# Reshaping a nanobody's CDR3 against a PqqD family protein

The target was a PqqD family protein from Eubacteriales, possibly a single domain of it. Its site combined a strand and flanking loops with the neighboring helices.

Target sequence: MKLSPNFLIHVQDDEHLLIPVSDAKFSGVVRGNKTFGAIISCLKDETTEEGIVESLKAQFEGADEEVIKADVAKALSELRKIEAITD

Starting nanobody: QVKLQQSGGGLVQPGGSLRLSCAASESINGLLSRGWYRQAPGNQRELVATIYSDGRIIYADSVKGRFTISRDNAKNTVYLQMNNLEPGDTAVYYCNLLLLATSSFVYDYWGQGTQVTVSS

Predicted structure:
Amino acid sequence: MKLSPNFLIHVQDDEHLLIPVSDAKFSGVVRGNKTFGAIISCLKDETTEEGIVESLKAQFEGADEEVIKADVAKALSELRKIEAITD
Amino acid sequence: QVKLQQSGGGLVQPGGSLRLSCAASESINGLLSRGWYRQAPGNQRELVATIYSDGRIIYADSVKGRFTISRDNAKNTVYLQMNNLEPGDTAVYYCNLLLLATSSFVYDYWGQGTQVTVSS
């Protein structure tokens, strides 16, 4: 899986954005925190759900692995609903 | 996908009234807030009014007492009643809808914009 080419990543201050471009059907903007930013950064290249979880574990020292897994699963589920992920 | 359709607006004389409407294309779960922003040429976009899902309302100081935000949840619609309009209210008005997606991110939806012109 990776980020759809119909979305751009933009970071300003502490906000991590997904901005739809060109042919995207999604008409809003996605705004998220540092956890969201870490997830979408992993999606810049081909990856897996497990690969994203391992990357977050490395970036967020002391974080509960089960919390990371749940957050990643929810994030990917929502991003698929807006067609932000391609396989 | 949620889409926002704005209506209302137009040209009005000082002291006049207009009502803006913004309808969502479908029923919305996880709604955090609905609101109105405006942008005049050469200015940054500014908040006009927001109504939160719990019913709290915030107005910009410049519109307090003249503008009223309201909602009709059955129609998935938010309204802005604008009374005693002034030339300084001339702007493009955008409706905004904030939707909780997860604990780490939200969806921020914007309407297409509606021109309001108050001319002397």
């Amino acid at each position: 899986m990776k980020l759809s080419p119909n979305f751009l990543i933009h970071v300003q201050d502490d906000e991590h954005l997904l901005i739809p471009v060109s042919d995207a059907k999604f008409s809003g903007v996605v705004r998220g925190n540092k956890t969201f930013g870490a997830i979408i950064s992993c999606l810049k290249d081909e990856t897996t759900e497990e690969g994203i979880v391992e990357s977050l574990k490395a970036q967020f020292e002391g974080a509960d692995e089960e919390v990371i897994k749940a957050d990643v699963a929810k994030a990917l589920s929502e991003l698929r609903k807006i067609e932000a992920i391609t396989d | 996908q949620v889409k926002l359709q704005q209506s209302g607006g137009g040209l009005v004389q000082p002291g006049g009234s207009l009502r803006l409407s913004c309808a969502a294309s479908e029923s919305i779960n996880g709604l955090l807030s609905r609101g109105w922003y405006r942008q005049a040429p050469g200015n940054q976009r500014e908040l006009v009014a927001t109504i939160y899902s719990d019913g709290r309302i915030i107005y910009a100081d410049s519109v307090k007492g003249r503008f009223t935000i309201s909602r009709d949840n059955a129609k998935n619609t938010v309204y802005l009643q604008m009374n005693n309009l002034e030339p300084g209210d001339t702007a493009v008005y955008y409706c905004n809808l904030l939707l909780l997606a997860t604990s780490s991110f939200v969806y921020d939806y914007w309407g297409q914009g509606t021109q309001v012109t108050v001319s002397s």

All structures were modeled, so every binding effect described here is a prediction and not a measurement. Numbering runs sequentially along each chain, without an antibody scheme.

The nanobody bound mainly through CDR3, where every substitution fell. This loop paired its backbone with the target's Val29, Arg31 and Asn33 and laid side chains against the helices. The binder's Gln1 and Val2 also reached the target's Phe26 and Ser27. The starting sequence was the first running best.

## CDR3 between strand and helices

The first design was Phe105Val + Asp108Asn. Phe105 had nestled among the target's Val30, Phe36, Ala75, Glu78 and Leu79, while Asp108 had bonded to the backbone of Val29, touched that residue and formed a salt bridge with Arg31. With this pair, the binder's predicted hold loosened sharply. No reliable pose emerged. Shrinking a hydrophobic anchor and removing a charge could each have been responsible.

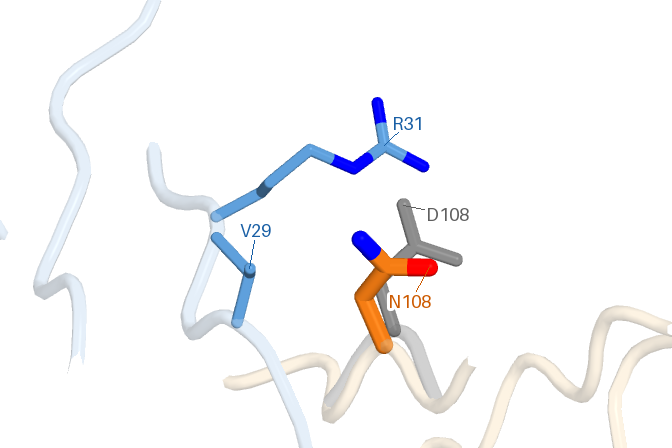
Asp108Asn, overlaid on the earlier pose, near Val29 and Arg31, with the old side chain gray, the new one orange and target residues blue. These views use one predicted model apiece and draw its polar contacts as dashes; only those that persist from model to model count as bonds in the text.

Ser104Thr changed a residue that had made only a backbone hydrogen bond with the target's Asn33. It was classified as enhancing predicted affinity and became the running best. Threonine kept the bond and also packed against the target's Thr35, Phe36 and Asp71, so its extra methyl group probably filled spare room.

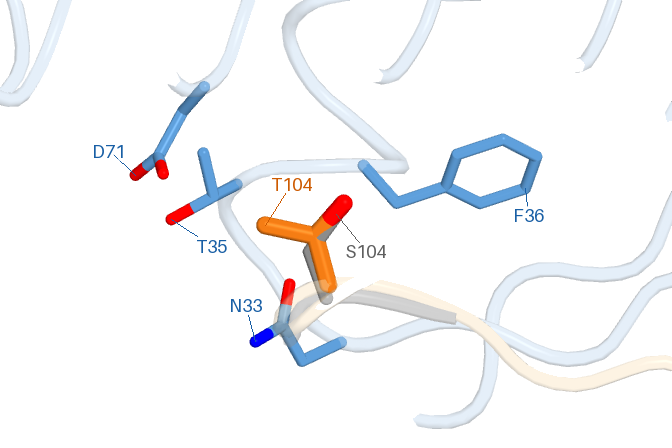
Ser104Thr with the target's Asn33, Thr35, Phe36 and Asp71.

Thr102Asp replaced a side chain resting on the target's Lys74 and Glu78. The predicted call was reduced binding. Aspartate still touched Lys74 and bonded to the backbone of Ala75, but left Glu78, and the binder's Asp108 lost its packing on Val29. A negative charge so near Glu78 may have been unwelcome.

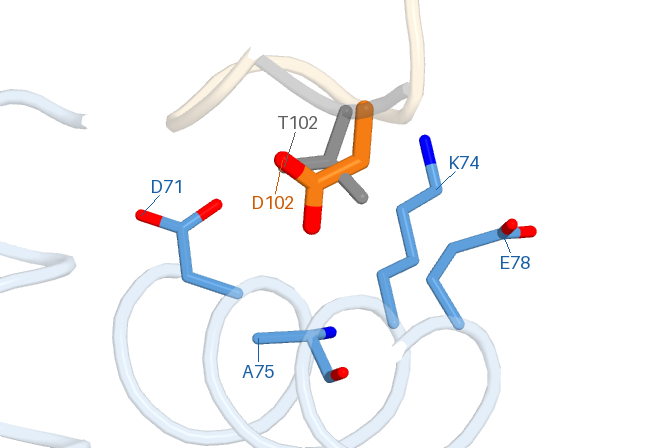
Thr102Asp with the target's Asp71, Lys74, Ala75 and Glu78.

Phe105Leu exchanged the ring lying among the target's Val30, Phe36 and Leu79 for a branched chain. Next to the running best, this variant was predicted to bind far worse. It could not be placed with confidence, suggesting that this pocket demanded shape or reach as well as hydrophobicity.

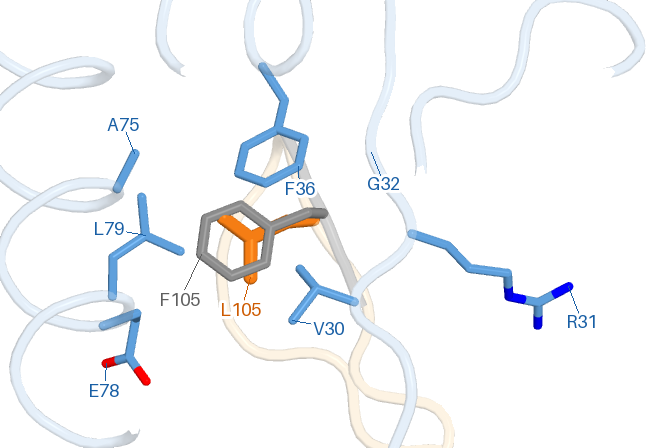
Phe105Leu with the target's Val30, Phe36, Ala75, Glu78 and Leu79.

## The helical surface and the strand edge

In Ala101His + Thr104Met, the alanine had only grazed the target's Glu78, and the threonine had lain against Thr35, Phe36 and Asp71. The pair was expected to leave the nanobody much less able to bind. His101 touched and hydrogen-bonded to Glu78, while Met104 traded Phe36 for Ala75. Elsewhere, the binder's Thr102 lost Glu78, Phe105 lost Leu79, and Gln1 lost a bond to Phe26. The larger residues may have displaced the loop, though their effects could not be separated.

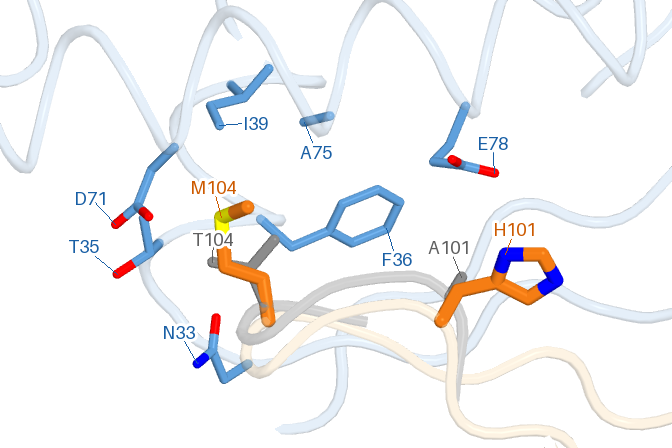
Ala101His + Thr104Met with the target's Asn33, Thr35, Phe36, Asp71, Ala75 and Glu78.

Thr104Leu + Val106Phe altered the same threonine and a valine that had paired with the backbone of the target's Arg31 and packed against it. The modeled hold was essentially unchanged, and the running best stayed. Both backbone bonds survived. Leu104 gained packing on Asn33 but lost Phe36, while Phe106 and the binder's Asp108 leaned on Arg31. The added bulk seemed tolerated without being useful.

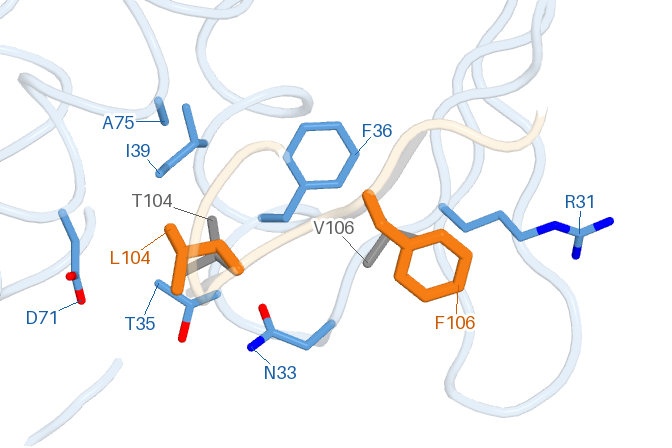
Thr104Leu + Val106Phe with the target's Arg31, Asn33, Thr35, Phe36 and Asp71.

Tyr107Phe removed the hydroxyl from a residue that had packed on the target's Phe26, Val30 and Ile82 and hydrogen-bonded to the backbone of Glu78. The prediction classed it as affinity-reducing. The ring kept its neighbors and touched Glu78, but the bond vanished. The binder's Lys3, Ala101 and Trp110 gained contacts while Thr104, Asp108 and Tyr109 lost some, so the hydroxyl may have helped seat the whole loop.

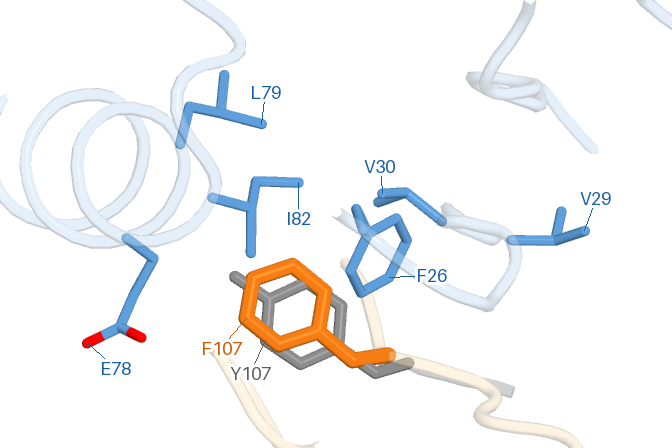
Tyr107Phe with the target's Phe26, Val30, Glu78 and Ile82.

Thr104Glu + Phe105Ile replaced both the threonine beside the target's Asp71 and the ring beside Val30 and Phe36. The computed verdict was a large drop in binding. No dependable pose was found. Glutamate might have been repelled by Asp71, and isoleucine might have fitted as poorly as leucine, but neither was tested alone.

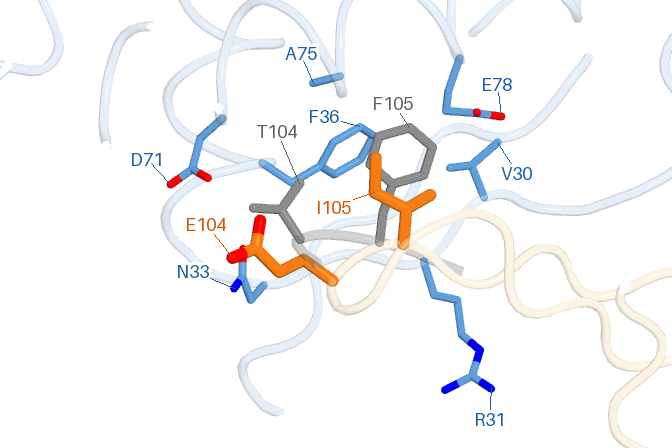
Thr104Glu + Phe105Ile with the target's Val30, Asn33, Phe36, Asp71 and Ala75.

Thr102Pro returned to the residue resting on the target's Lys74 and Glu78. Compared with the running best, it was predicted to bind far worse. The model offered no trustworthy pose. Proline restricts the backbone and lacks an amide hydrogen, which may have disrupted the loop's shape.

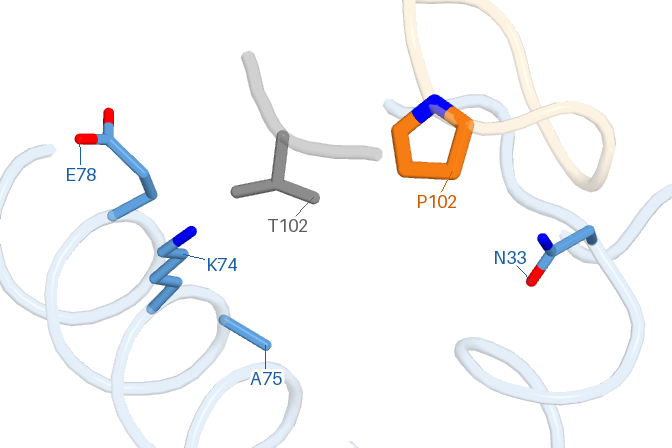
Thr102Pro, overlaid on the earlier pose, near the target's Lys74, Ala75 and Glu78.

## Around the target's Phe26, Val29 and Arg31

Tyr107Leu removed both the ring that had met the target's Phe26, Val30 and Ile82 and the bond to Glu78. It was expected to leave the binder far less able to bind. Leucine reached the same three hydrophobic residues but could not make the bond. The binder's Trp110 replaced Val2 in bonding to Ser27, and Thr104 and Asp108 lost packing. Since phenylalanine had cost less, the ring itself probably mattered too.

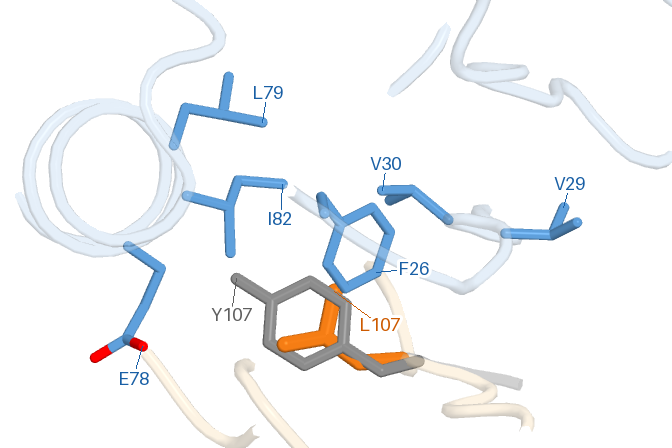
Tyr107Leu with the target's Phe26, Val30, Glu78 and Ile82.

Asp108Glu lengthened the acid that had formed a salt bridge with the target's Arg31 while bonding to and touching Val29. The predicted hold tightened, and this design, which retained Thr104, became the running best. The salt bridge and backbone bond persisted, although packing on Val29 disappeared, as did that of the binder's Val106 on Arg31. The contacts did not explain the gain, though a longer arm may have met Arg31 more comfortably.

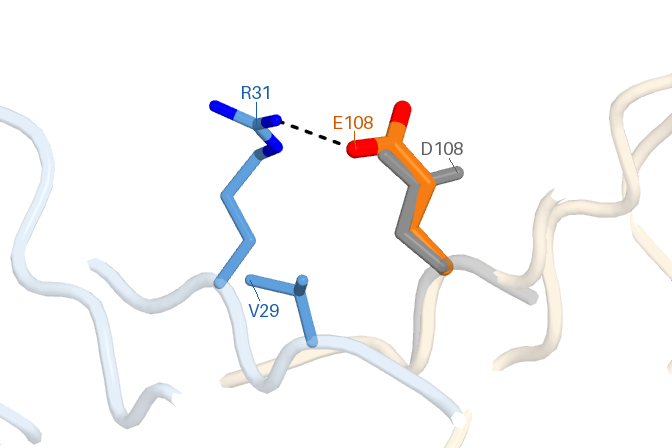
Asp108Glu with the target's Val29 and Arg31.

Tyr107Glu + Glu108Asp put an acid where the ring had met the target's Phe26, Val30 and Ile82, and shortened the partner of Arg31 again. The pair was classified as strongly reducing predicted affinity. Its pose was too uncertain to read. Asp108 had been compatible with earlier designs, so the likelier cause was a charge at 107 among hydrophobic residues and near the target's Glu78.

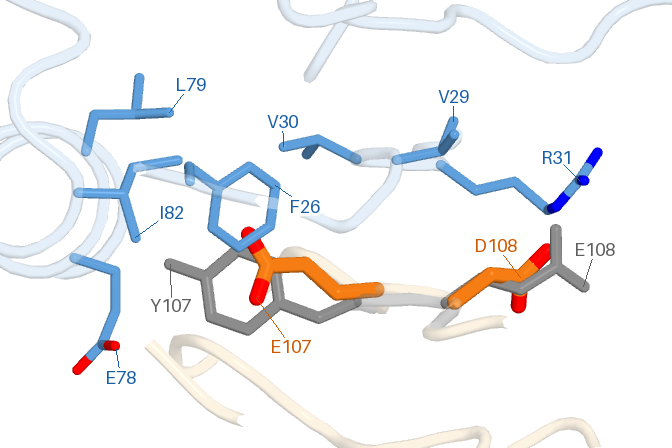
Tyr107Glu + Glu108Asp, overlaid on the earlier pose, near the target's Phe26, Val29, Val30, Arg31, Glu78 and Ile82.

Val106Tyr changed a residue that now made only its backbone bond with the target's Arg31. The predicted call was no real change in binding, and it was not kept. Tyrosine preserved the bond, packed on Arg31 and hydrogen-bonded to the target's Glu15. As with phenylalanine, the backbone seemed to matter more here than the side chain.

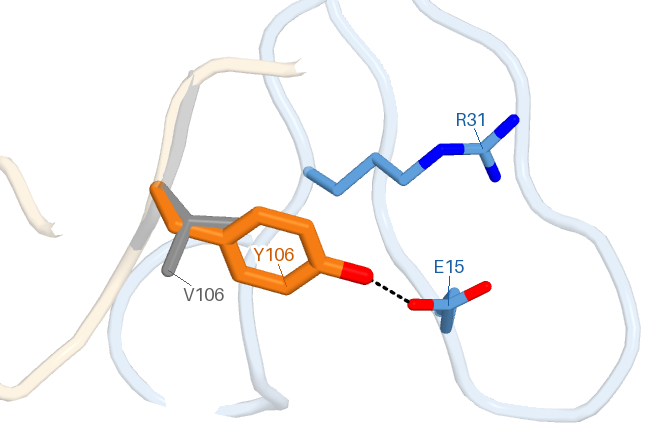
Val106Tyr with the target's Glu15 and Arg31.

## Along the helix bearing Asp71 and Glu78

Ala101Ser added a hydroxyl to a residue that had scarcely brushed the target's Glu78. Next to the running best, the variant was modeled as binding far worse. Serine hydrogen-bonded to Glu78, as histidine had, and the contacts gave no explanation for the loss. Perhaps a polar group here disturbed the loop or cost more to desolvate than its bond returned.

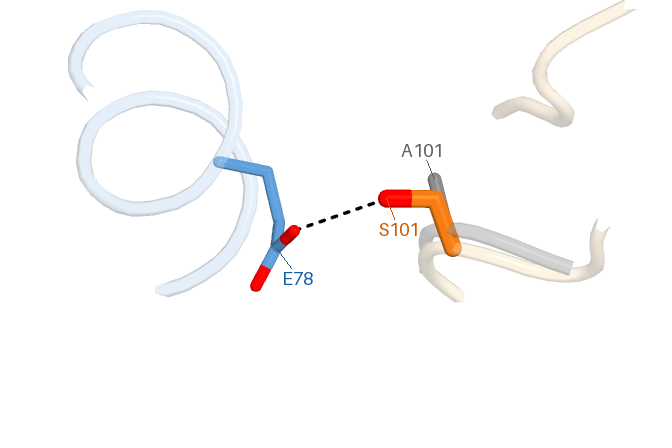
Ala101Ser with the target's Glu78.

Phe105Met replaced the ring among the target's Val30, Phe36, Ala75, Glu78 and Leu79. It was expected to leave the binder about as able to bind, so phenylalanine stayed. Methionine preserved all those contacts, and the binder's Tyr107 gained a further bond to Glu78. A long, flexible chain could apparently fill the pocket in a way the branched residues could not.

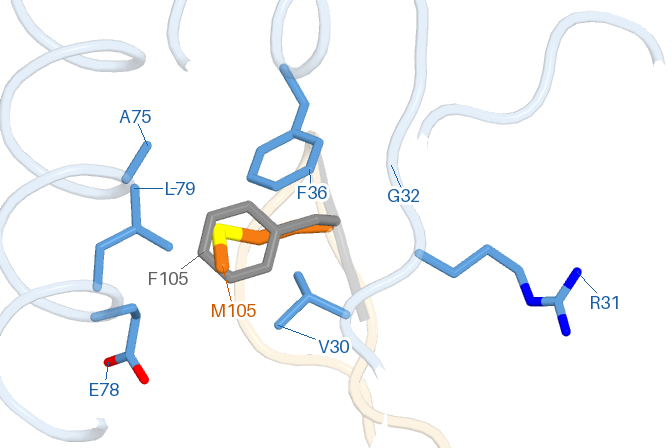
Phe105Met with the target's Val30, Phe36, Ala75, Glu78 and Leu79.

In Ser103Arg + Thr104His, the serine had hydrogen-bonded to the target's Asp71, while the threonine had bonded to the backbone of Asn33 and touched Asn33, Thr35, Phe36 and Asp71. The predicted hold tightened, giving a new running best. Arg103 formed a salt bridge with Asp71. His104 lost Phe36 but kept the other contacts and added hydrogen bonds to Asn33 and Asp71, and the binder's Tyr107 gained a bond to Glu78. Both substitutions plausibly suited this polar, acidic patch, but neither could be credited alone.

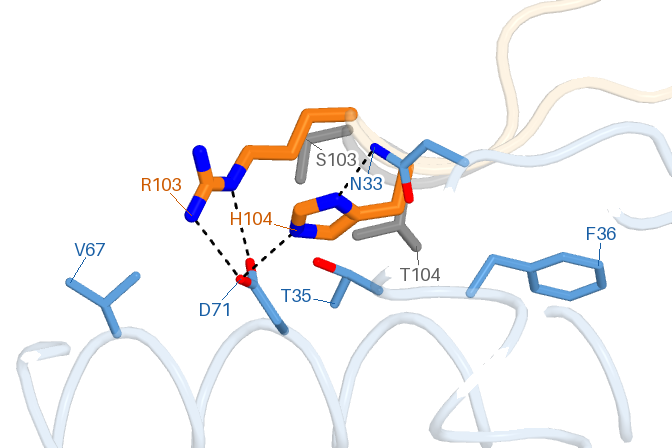
Ser103Arg + Thr104His with the target's Asn33, Thr35, Phe36 and Asp71.

## The whole interface

The best design overall carried Ser103Arg + Thr104His + Asp108Glu, with histidine now standing where the original Ser104 had been. It was predicted to bind far better than the start, with a confidently modeled interface.

Final nanobody: QVKLQQSGGGLVQPGGSLRLSCAASESINGLLSRGWYRQAPGNQRELVATIYSDGRIIYADSVKGRFTISRDNAKNTVYLQMNNLEPGDTAVYYCNLLLLATRHFVYEYWGQGTQVTVSS

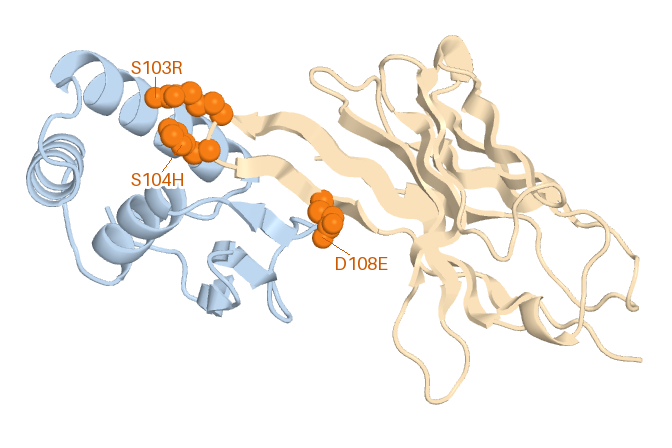
The final complex, with the target pale blue, the binder pale orange and side chains that differ from the start as orange spheres.

The predictions favored a CDR3 that paired its backbone with the target's Val29, Arg31 and Asn33 and set two anchors beside the strand. Binder position 105 needed phenylalanine or methionine for the pocket around Val30, Phe36 and Leu79. Position 107 did best with tyrosine, its ring against Phe26, Val30 and Ile82 and its hydroxyl available to Glu78.

Around this core, the predictions favored complementary polar groups: glutamate at 108 for the target's Arg31, and arginine at 103 together with histidine at 104 for Asp71 and Asn33. Position 106 accepted aromatic residues without clear benefit, while 101 and 102 were best left as alanine and threonine. The predictions argued against branched aliphatic residues at either anchor, acids near the target's Glu78, proline at 102 and polar groups at 101, even when they added a hydrogen bond.